# Antibody Fv design against an ArnR1-like winged helix-turn-helix protein

The target is an ArnR1-like winged helix-turn-helix domain-containing protein from the TACK group.

Target sequence (possibly a single domain): MSAVVDETHAVARKILARLSVEPLHVRDVWKLAVQDSCGVRKAVTVFYWLRDQGFIRKTCQDYCAPYELTEKGRHFYIALN

Starting Fv, numbered sequentially along each chain: VH: QVQLQESGPGLVAPSQSLSITCTVSGFSLTSLGVNWVRQPPGKGLEWLGMILEEGTTNYNSALKSRLSISKDNSKSQVFLKMNSLHTDDTARYYCARDFARIMDYWGQGTTLTVSS VL: DIVLTQSPASLSASVGETVTITCRASGNIKKSLAWYQQKQGKSPQLLVYYASLLEDGVPSRFSGSGSGTQYSLKINSLQPDDFGSYYCQHSYSNAFTFGGGTKLEIK

Computed backbone of the complex, before any changes:
């Protein structure tokens, strides 16, 4: 597995772990990246990748709405360990 | 290589309508939204509105009745329409990419003059 | 609607000086604040987001700080390239709002 895929999955695991506890706003991703010392732009990029893959979705049609895990996202998180 | 470029009519008479096109490259309009911002000569920035990746729009409440934002994802174009123009609408109009609630890439802007 | 009050409206300073620009929000915006620089005749450019995080390529002499309703942009050791206008902007709600701007001029 390439180093890029490993790093993406590591960042994804951190985001999904927080989502397994509660929905996240985009600004929470900024905070999470700062707290875990990973690149903020990378964390946001992975967050949008998770959305585009259908692993997370907004809780409603509002720009400021938080995101939640989908059923597909929960299975992906389990697969990541 | 994210780029945004505005194109518009330059000069428009009062009471007419404005249509400005933002052409984007280096990202997909199905992935990220676009903001519209204007700046009257010698004045500050004023946010006009946005269109999100899934097509939802939000507008500046003071201008909402005159504004419409739409897009064509396949052409990588976002459209700003404004009706009932006044001379106060004279400004430089920018489009900017929305990335995590910030405007990280901006076009060069296009000047609209509203004059008889 | 949350209003941003930016001060000062204008500021004269010499190269090498340190300046601070402030932005006050009418309500708690939970660090959802960005700073933009606009040089004469140019488009705005992002400097700072989430109140204190520097955009890639921004010199470390720029720093943002604040929380709640009070935010600041500090520029250490001003360089000739730093003169221009600065705007704060919140993204806490569905509608974005800019501060009124600060024009930073060479003394």
């Amino acid at each position: 597995m390439s180093a890029v895929v490993d790093e993406t999955h590591a960042v994804a695991r951190k985001i999904l772990a927080r989502l397994s506890v509660e929905p996240l706003h985009v600004r929470d991703v900024w905070k999470l990246a700062v707290q875990d010392s990973c690149g903020v732009r990378k964390a946001v990029t992975v967050f949008y990748w998770l959305r585009d893959q259908g692993f997370i979705r907004k809780t409603c049609q509002d720009y400021c709405a938080p995101y939640e895990l989908t059923e597909k996202g929960r299975h992906f998180y389990i697969a990541l360990n | 290589q994210v780029q945004l470029q505005e194109s518009g009519p330059g000069l428009v008479a009062p009471s007419q309508s404005l249509s400005i096109t933002c052409t984007v490259s280096g990202f997909s309009l199905t992935s990220l939204g676009v903001n519209w911002v204007r700046q009257p000569p010698g004045k500050g920035l004023e946010w006009l509105g946005m269109i999100l990746e899934e097509g939802t729009t939000n507008y500046n409440s003071a201008l909402k009745s005159r504004l419409s934002i739409s897009k064509d994802n396949s052409k990588s174009q976002v459209f700003l329409k404004m009706n009932s123009l006044h001379t106060d609408d004279t400004a430089r109009y920018y489009c900017a990419r929305d990335f995590a609630r910030i405007m990280d890439y901006w076009g060069q802007g296009t000047t609209l003059t509203v004059s008889s | 609607d949350i209003v941003l009050t930016q001060s000062p409206a204008s500021l004269s300073a010499s190269v090498g000086e340190t300046v601070t620009i402030t932005c006050r929000a009418s309500g708690n915006i939970k660090k959802s604040l960005a700073w933009y620089q606009q040089k004469q005749g140019k488009s705005p450019q992002l400097l700072v987001y989430y109140a204190s995080l520097l955009e890639d390529g921004v010199p470390s002499r720029f720093s943002g700080s604040g929380s709640g309703t009070q935010y600041s942009l500090k520029i250490n050791s001003l360089q000739p390239d730093d003169f221009g206008s600065y705007y704060c902007q919140h993204s806490y709600s569905n509608a974005f709002t800019f501060g009124g701007g600060t024009k930073l001029e060479i003394k």

All structures and binding effects described here are computed predictions, and none has been measured.

## 1. Heavy 100 and light 56

Heavy p.Ala100Trp / light p.Asp56Trp is predicted to bind far worse than the starting design, which remains the running best. Heavy Ala100, in CDR-H3, sits against target Trp30 and Val44 and hydrogen-bonds through its backbone to target Tyr48. Light Asp56 only grazes target Arg41. The variant has no reliable pose. An indole may not fit where alanine's methyl does, although neither swap is tested alone.

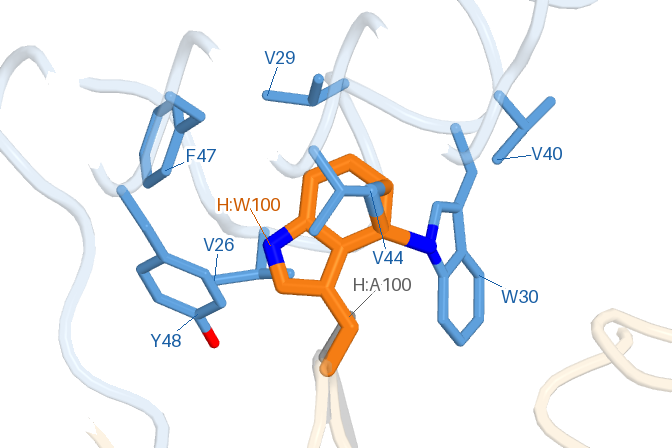
Heavy p.Ala100Trp near target Trp30, Val44 and Tyr48, with the old side chain gray, the new one orange and target residues blue. Each close-up shows one of several predicted models, with close polar atoms joined by dashes; the discussion ignores those that don't recur across predictions.

## 2. Heavy 98 and 104, light 50

With heavy p.Asp98Gln / heavy p.Asp104Asn / light p.Tyr50Leu, the Fv is predicted to bind far worse and is set aside. Originally, heavy Asp98 hydrogen-bonds to target Tyr63, heavy Asp104 forms a salt bridge with target Arg41, and light Tyr50 lies against target Trp30 and Lys31. Removing both charges and the ring leaves no dependable pose, so the losses cannot be weighed separately.

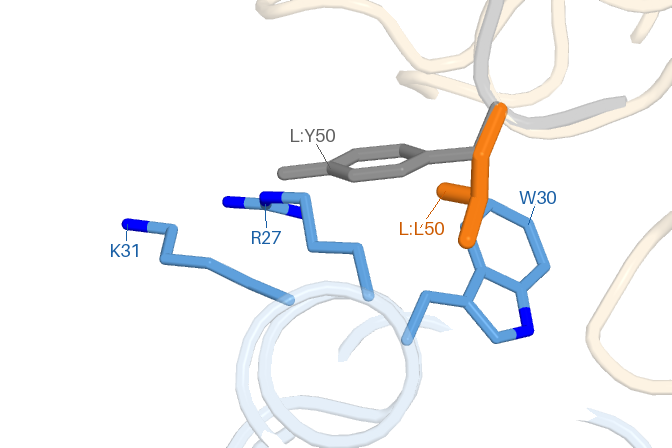
Light p.Tyr50Leu, overlaid on the earlier pose, with target Arg27, Trp30 and Lys31.

## 3. Heavy 31 and light 93

The pair heavy p.Ser31Asn / light p.Ser93Glu is predicted to bind worse and is dropped. Heavy Asn31 keeps the backbone hydrogen bond to target Arg51, and light Glu93 stays peripheral, like the serine. Elsewhere, heavy Asp98 loses target Tyr63, light Asn94 loses its bond to target Asp62, and heavy Arg101 approaches the like-charged target Lys58. These indirect shifts may outweigh the new contacts of heavy Thr56 and Asn58 with target Tyr63.

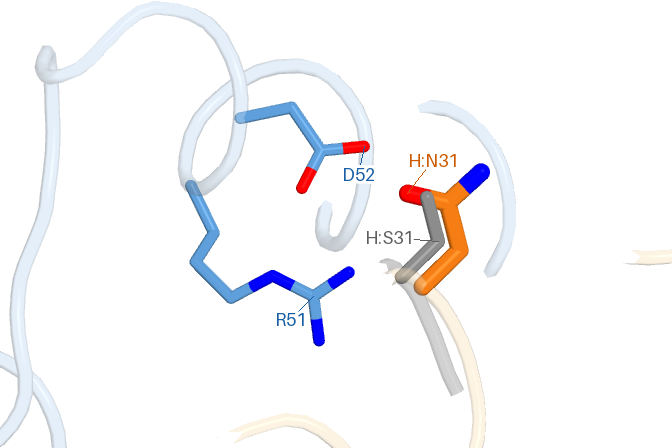
Heavy p.Ser31Asn beside target Arg51 and Asp52.

## 4. Heavy 98 and 99, light 55

Heavy p.Asp98Thr / heavy p.Phe99Ile / light p.Glu55Tyr is predicted to bind about as well as the start, which is retained. The pose, however, changes. Heavy Thr98 has no lasting contact, and heavy Ile99 meets target Val46 and Trp49, whereas phenylalanine covers target Arg41, Val44 and Tyr48. Light 55 exchanges its salt bridge with target Arg41 for contact with target Gln53. The tie therefore says little about tolerance within the original pose.

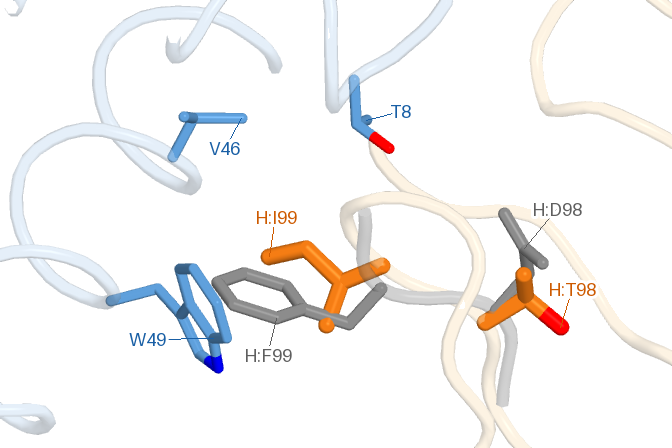
Heavy p.Phe99Ile / heavy p.Asp98Thr with target Thr8, Val46 and Trp49, the old binder overlaid on the new pose.

## 5. Heavy 101

The swap heavy p.Arg101Glu is predicted to bind better and becomes the running best. Arginine at this CDR-H3 position rests against target Tyr63. Glutamate keeps that contact, adds a backbone hydrogen bond to it, reaches target Val26 and forms a salt bridge with target Arg27. Light Ser32 also gains a hydrogen bond to that arginine. An acid long enough to reach Arg27 appears to suit the site.

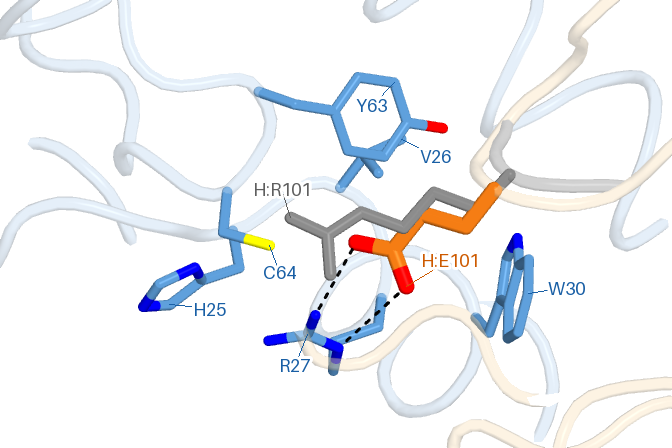
Heavy p.Arg101Glu among target Val26, Arg27, Trp30 and Tyr63.

## 6. Heavy 32 and 101, light 91

For heavy p.Leu32Phe / heavy p.Glu101Thr / light p.Ser91Asp, predicted binding is essentially unchanged, and the running best stands. Heavy Phe32 meets target Tyr48 as leucine does. Heavy Thr101 holds target Tyr63 but gives up Val26 and Arg27, and light Ser32 also releases Arg27. Light 91, previously marginal, now supplies the salt bridge to that arginine, suggesting that another loop can provide the charge.

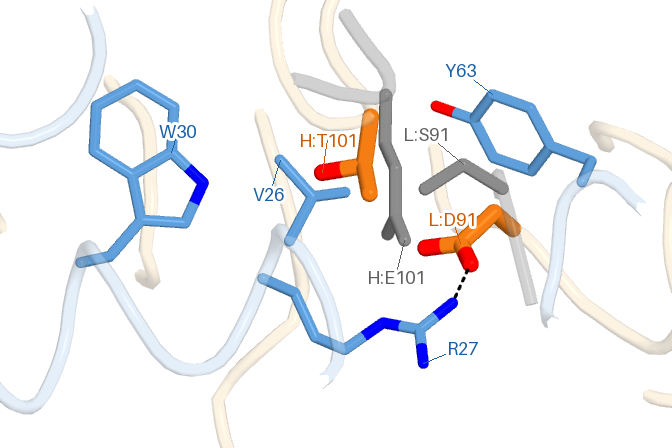
Heavy p.Glu101Thr / light p.Ser91Asp with target Val26, Arg27, Trp30 and Tyr63.

## 7. Heavy 54 and light 50

Heavy p.Glu54Asp / light p.Tyr50Phe is predicted to bind much like the running best and is not adopted. The shorter acid still pairs with target Lys58, and phenylalanine still lies against target Trp30 and Lys31, although light Ser32 loses its bond to target Arg27. The tyrosine hydroxyl seems dispensable here.

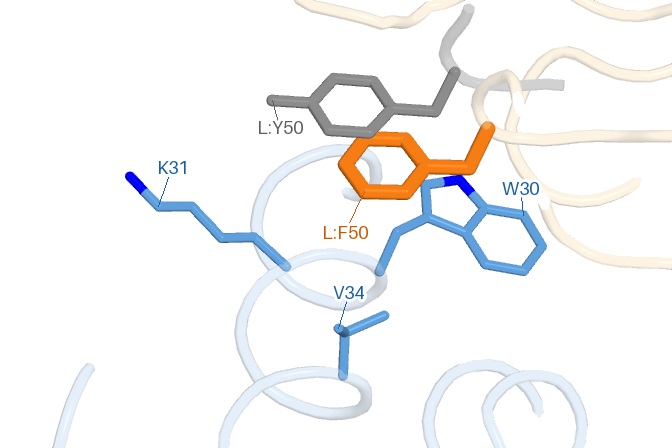
Light p.Tyr50Phe next to target Trp30, Lys31 and Val34.

## 8. Light 32

Light p.Ser32Arg makes no appreciable difference to predicted binding, so serine stays. This CDR-L1 residue trades its hydrogen bond to target Arg27 for side-chain contact with target Arg27 and Cys64. The added surface may offset the repulsion between neighboring arginines.

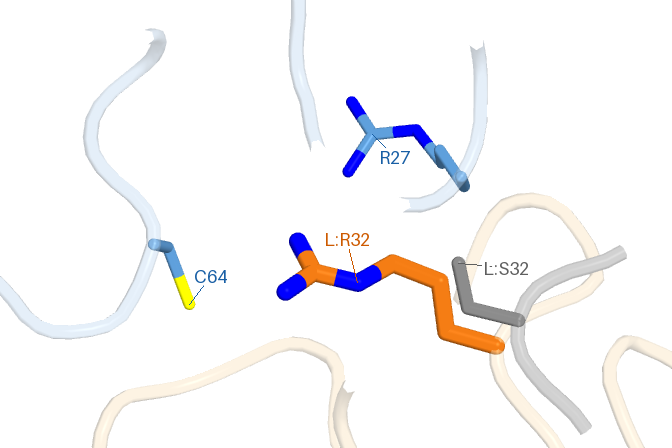
Light p.Ser32Arg with target Arg27 and Cys64.

## 9. Heavy 98, 100 and 101

The combination heavy p.Asp98Asn / heavy p.Ala100Val / heavy p.Glu101Lys is predicted to bind far worse and is discarded. No trustworthy pose emerges. The swaps neutralize the acid bonded to target Tyr63, add a branched side chain against target Trp30 and Val44, and reverse the charge paired with target Arg27. Any of these could disrupt the fit of CDR-H3.

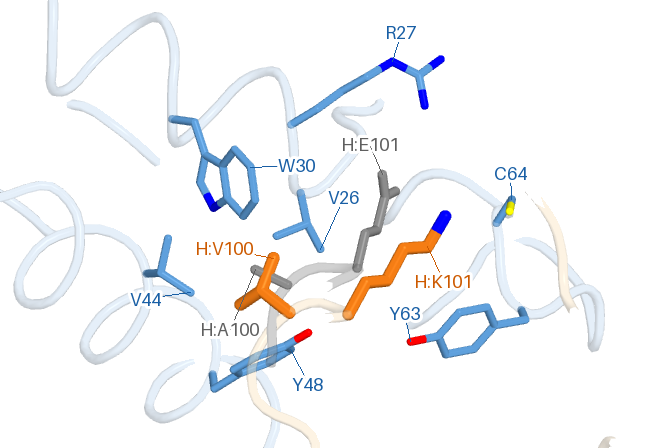
Heavy p.Ala100Val / heavy p.Glu101Lys near target Arg27, Trp30, Val44 and Tyr63.

## 10. Heavy 58 and 99, light 92

Heavy p.Asn58Tyr / heavy p.Phe99Trp / light p.Tyr92His is predicted to bind better, and all three swaps enter the running best. Where heavy Asn58 only skims target Tyr63, tyrosine lies against it and hydrogen-bonds to the backbone of target Gln61. Heavy Trp99 keeps target Arg41 and Val44 but not Tyr48, and light 92 remains marginal.

Heavy Glu101 gains target Cys64 while losing its backbone bond to Tyr63, and light Tyr50 and Leu53 reach target Arg27 and Trp30, respectively. Heavy Glu54 parts from target Lys58, and heavy Ala100 from target Trp30. The reach of heavy Tyr58 is a plausible source of the gain, but it is not isolated.

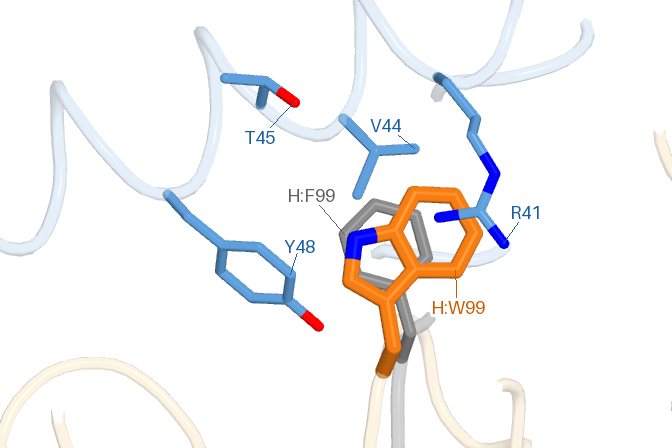
Heavy p.Phe99Trp with target Arg41, Val44, Thr45 and Tyr48.

## 11. Heavy 31 and 97

After heavy p.Ser31Ala / heavy p.Arg97Asn, the design is predicted to bind far worse, and neither swap is kept. Heavy Ala31 retains the backbone bond to target Arg51 but lacks the hydroxyl that, in the running best, bonds to target Asp52. Heavy Asn97 removes a like charge near target Arg41 and makes no stable contact. Heavy Glu101, heavy Asp104 and light Tyr50 lose some packing, while heavy Ala100 and light Leu53 gain some. The contacts hardly explain so large a drop; heavy Arg97 may help shape CDR-H3.

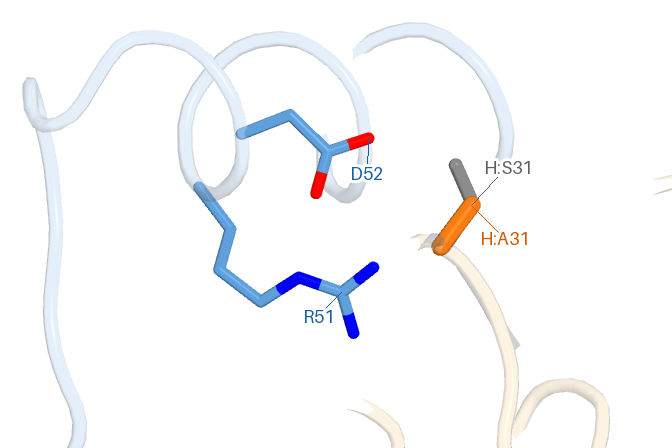
Heavy p.Ser31Ala beside target Arg51 and Asp52.

## 12. Light 30 and 96

The variant light p.Lys30Glu / light p.Phe96Leu is predicted to bind better and takes over as the running best. Light Lys30 has no persistent contact, whereas glutamate forms a salt bridge with target Arg27, which heavy Glu101 no longer bridges in this design. Light Leu96 meets target Tyr63 as phenylalanine does. Light Asn94 regains its bond to target Asp62, while heavy Asp104 packs less closely with target Arg41. The charge reversal offers a natural explanation, though the leucine may contribute.

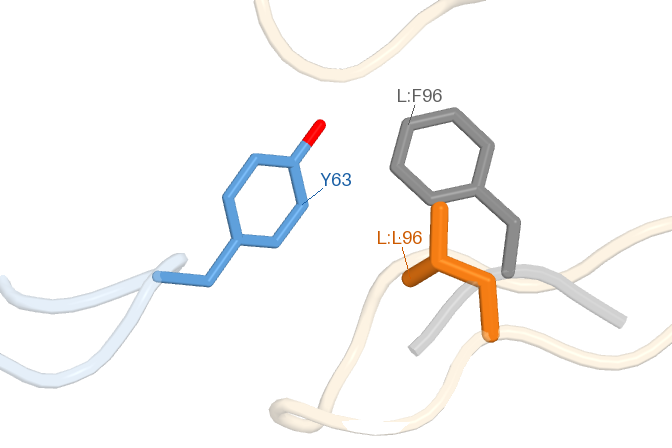
Light p.Phe96Leu beside target Tyr63.

## 13. Heavy 99 and 101, light 52

Heavy p.Trp99Phe / heavy p.Glu101Asp / light p.Ser52Gln is predicted to bind far worse, leaving the running best in place. Heavy Phe99 recovers target Tyr48, and light 52 stays out of contact. Heavy Asp101 hydrogen-bonds to target Tyr63 but no longer reaches Val26 or Cys64, and light Asn94 loses target Asp62. The shorter acid and the smaller ring may both carry a cost.

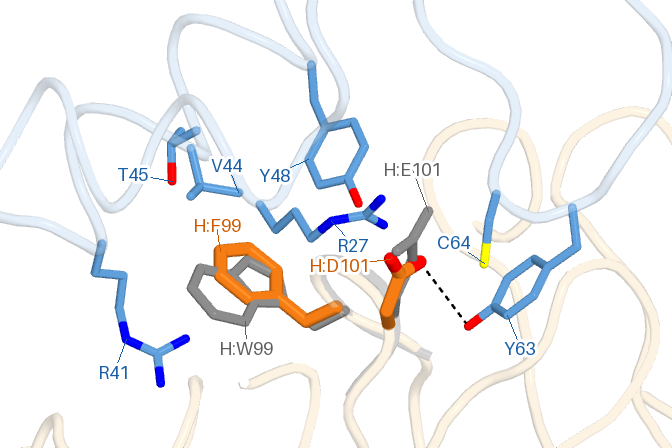
Heavy p.Glu101Asp / heavy p.Trp99Phe with target Arg41, Val44, Tyr48, Tyr63 and Cys64.

## 14. Heavy 33

With heavy p.Gly33Pro, the Fv is predicted to bind about equally well, and glycine is retained. Neither residue engages the target steadily. Heavy Trp99 gains target Tyr48, while heavy Glu53 and Tyr58 lose packing with target Arg51 and Tyr63, respectively. Stiffening CDR-H1 seems to redistribute contacts without net benefit.

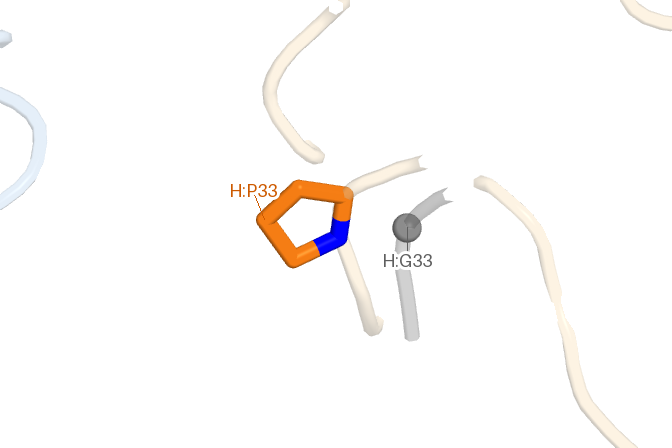
Heavy p.Gly33Pro, with no target residue close enough to be drawn.

## 15. Heavy 98 and light 32

The swaps heavy p.Asp98Ser / light p.Ser32Ile give a design that is predicted to bind worse, and they go no further. Heavy Ser98 still hydrogen-bonds to target Tyr63 but no longer lies against it. Light Ile32 makes fuller contact with target Arg27, and light Ser93 gains a backbone bond to Tyr63. However, heavy Tyr58, heavy Ala100 and light Asn94 lose target Tyr63, Val44 and Asp62, respectively. A hydrogen bond alone may not replace what aspartate provides.

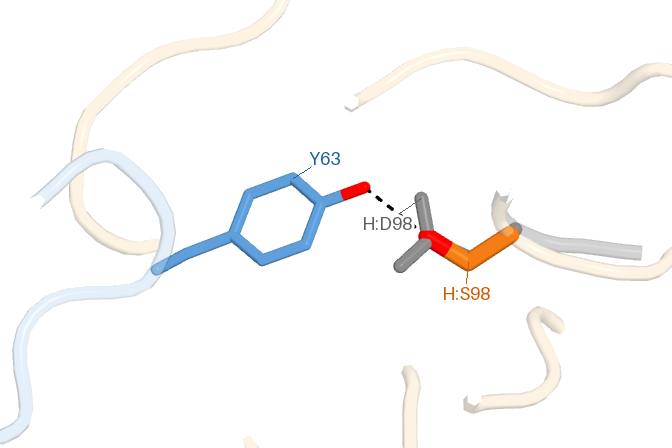
Heavy p.Asp98Ser beside target Tyr63.

## 16. Heavy 101 and light 93

Heavy p.Glu101Asp / light p.Ser93Pro is predicted to bind worse and is not carried forward. Heavy Asp101 again holds target Tyr63 while missing Val26 and Cys64. Light Pro93, unlike the peripheral serine, meets target Asp62 and forms a backbone bond with Tyr63, but light Asn94 loses Asp62. Contacts around target Trp30 also rearrange. As in step 13, aspartate may be too short, although it never appears alone.

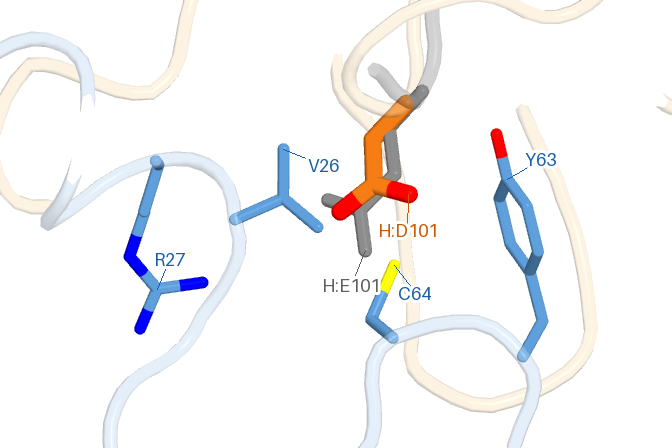
Heavy p.Glu101Asp with target Val26, Arg27, Tyr63 and Cys64.

## 17. Heavy 32

On its own, heavy p.Leu32Lys is predicted to bind far worse, so leucine stays. Leucine rests against target Tyr48, whereas lysine finds no stable partner, and heavy Ala100 also loses target Val44. Since phenylalanine keeps the Tyr48 contact in step 6, this position appears to need a hydrophobic side chain.

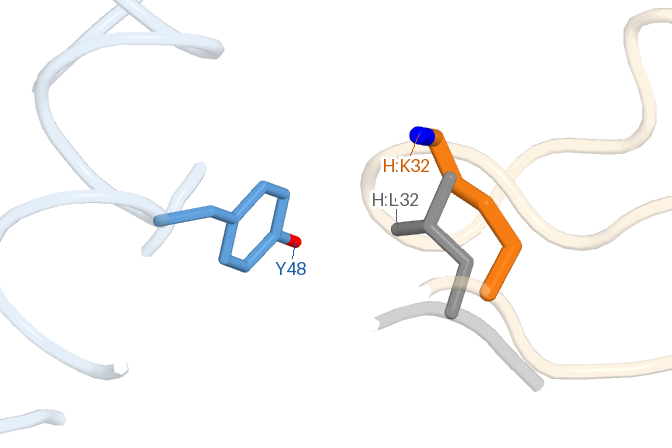
Heavy p.Leu32Lys next to target Tyr48.

## 18. Light 94

The swap light p.Asn94Arg is predicted to bind worse and is left out. Asparagine hydrogen-bonds to target Asp62 and the backbone of target Tyr63, whereas arginine only brushes Asp62 despite its complementary charge. Light Ser93 gains a backbone bond to Tyr63, and the salt bridge with target Arg27 passes from light Glu30 to heavy Glu101. The compact amide probably fits this loop better than a long cation.

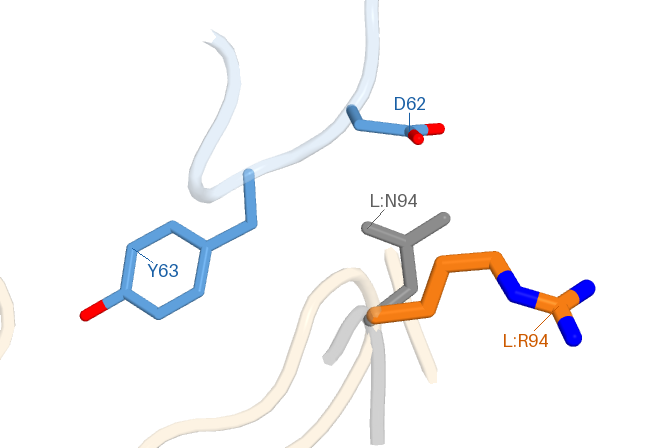
Light p.Asn94Arg with target Asp62 and Tyr63.

## The final design and what the predictions favor

The best design overall comes from step 12 and carries heavy p.Asn58Tyr / heavy p.Phe99Trp / heavy p.Arg101Glu / light p.Lys30Glu / light p.Tyr92His / light p.Phe96Leu. It is predicted to bind far better than the start, with a confidently modelled interface.

Final sequence: VH: QVQLQESGPGLVAPSQSLSITCTVSGFSLTSLGVNWVRQPPGKGLEWLGMILEEGTTYYNSALKSRLSISKDNSKSQVFLKMNSLHTDDTARYYCARDWAEIMDYWGQGTTLTVSS VL: DIVLTQSPASLSASVGETVTITCRASGNIEKSLAWYQQKQGKSPQLLVYYASLLEDGVPSRFSGSGSGTQYSLKINSLQPDDFGSYYCQHSHSNALTFGGGTKLEIK

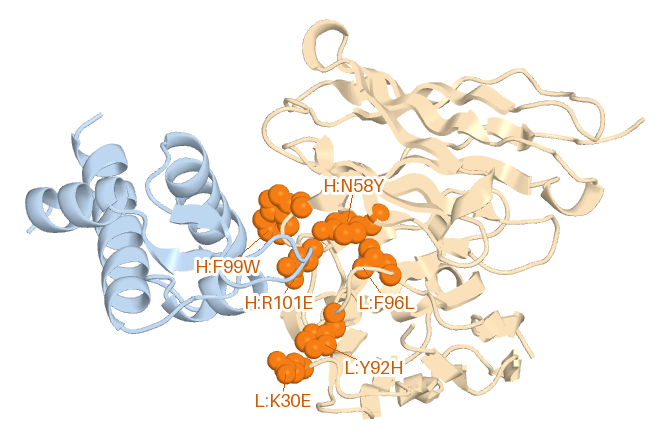
The whole final complex, with the target pale blue, the binder pale orange and side chains that differ from the start as orange spheres.

The predictions favor enclosing target Tyr63 with heavy Met50, Leu52, Tyr58, Asp98 and Glu101 and light Leu96, while light Asn94 supplies a short amide for the same loop. On the target's helices, they favor a hydrophobic heavy 32 against Tyr48, an aromatic heavy 99 over Arg41 and Val44, a small heavy 100 beside Val44, and a ring at light 50 against Trp30.

Acids suit the target's arginines. Arg27 can be paired from light 30, light 91 or heavy 101, Arg41 from heavy Asp104 and light Glu55, and Arg51 from heavy Glu53.

The clearest swaps to avoid are lysine at heavy 32 and arginine at light 94, and glutamate is preferable to arginine at heavy 101. On weaker evidence from combined swaps, the predictions also disfavor enlarging heavy Ala100, replacing heavy Asp98, shortening heavy Glu101 to aspartate, and removing heavy Ser31 and Arg97 together.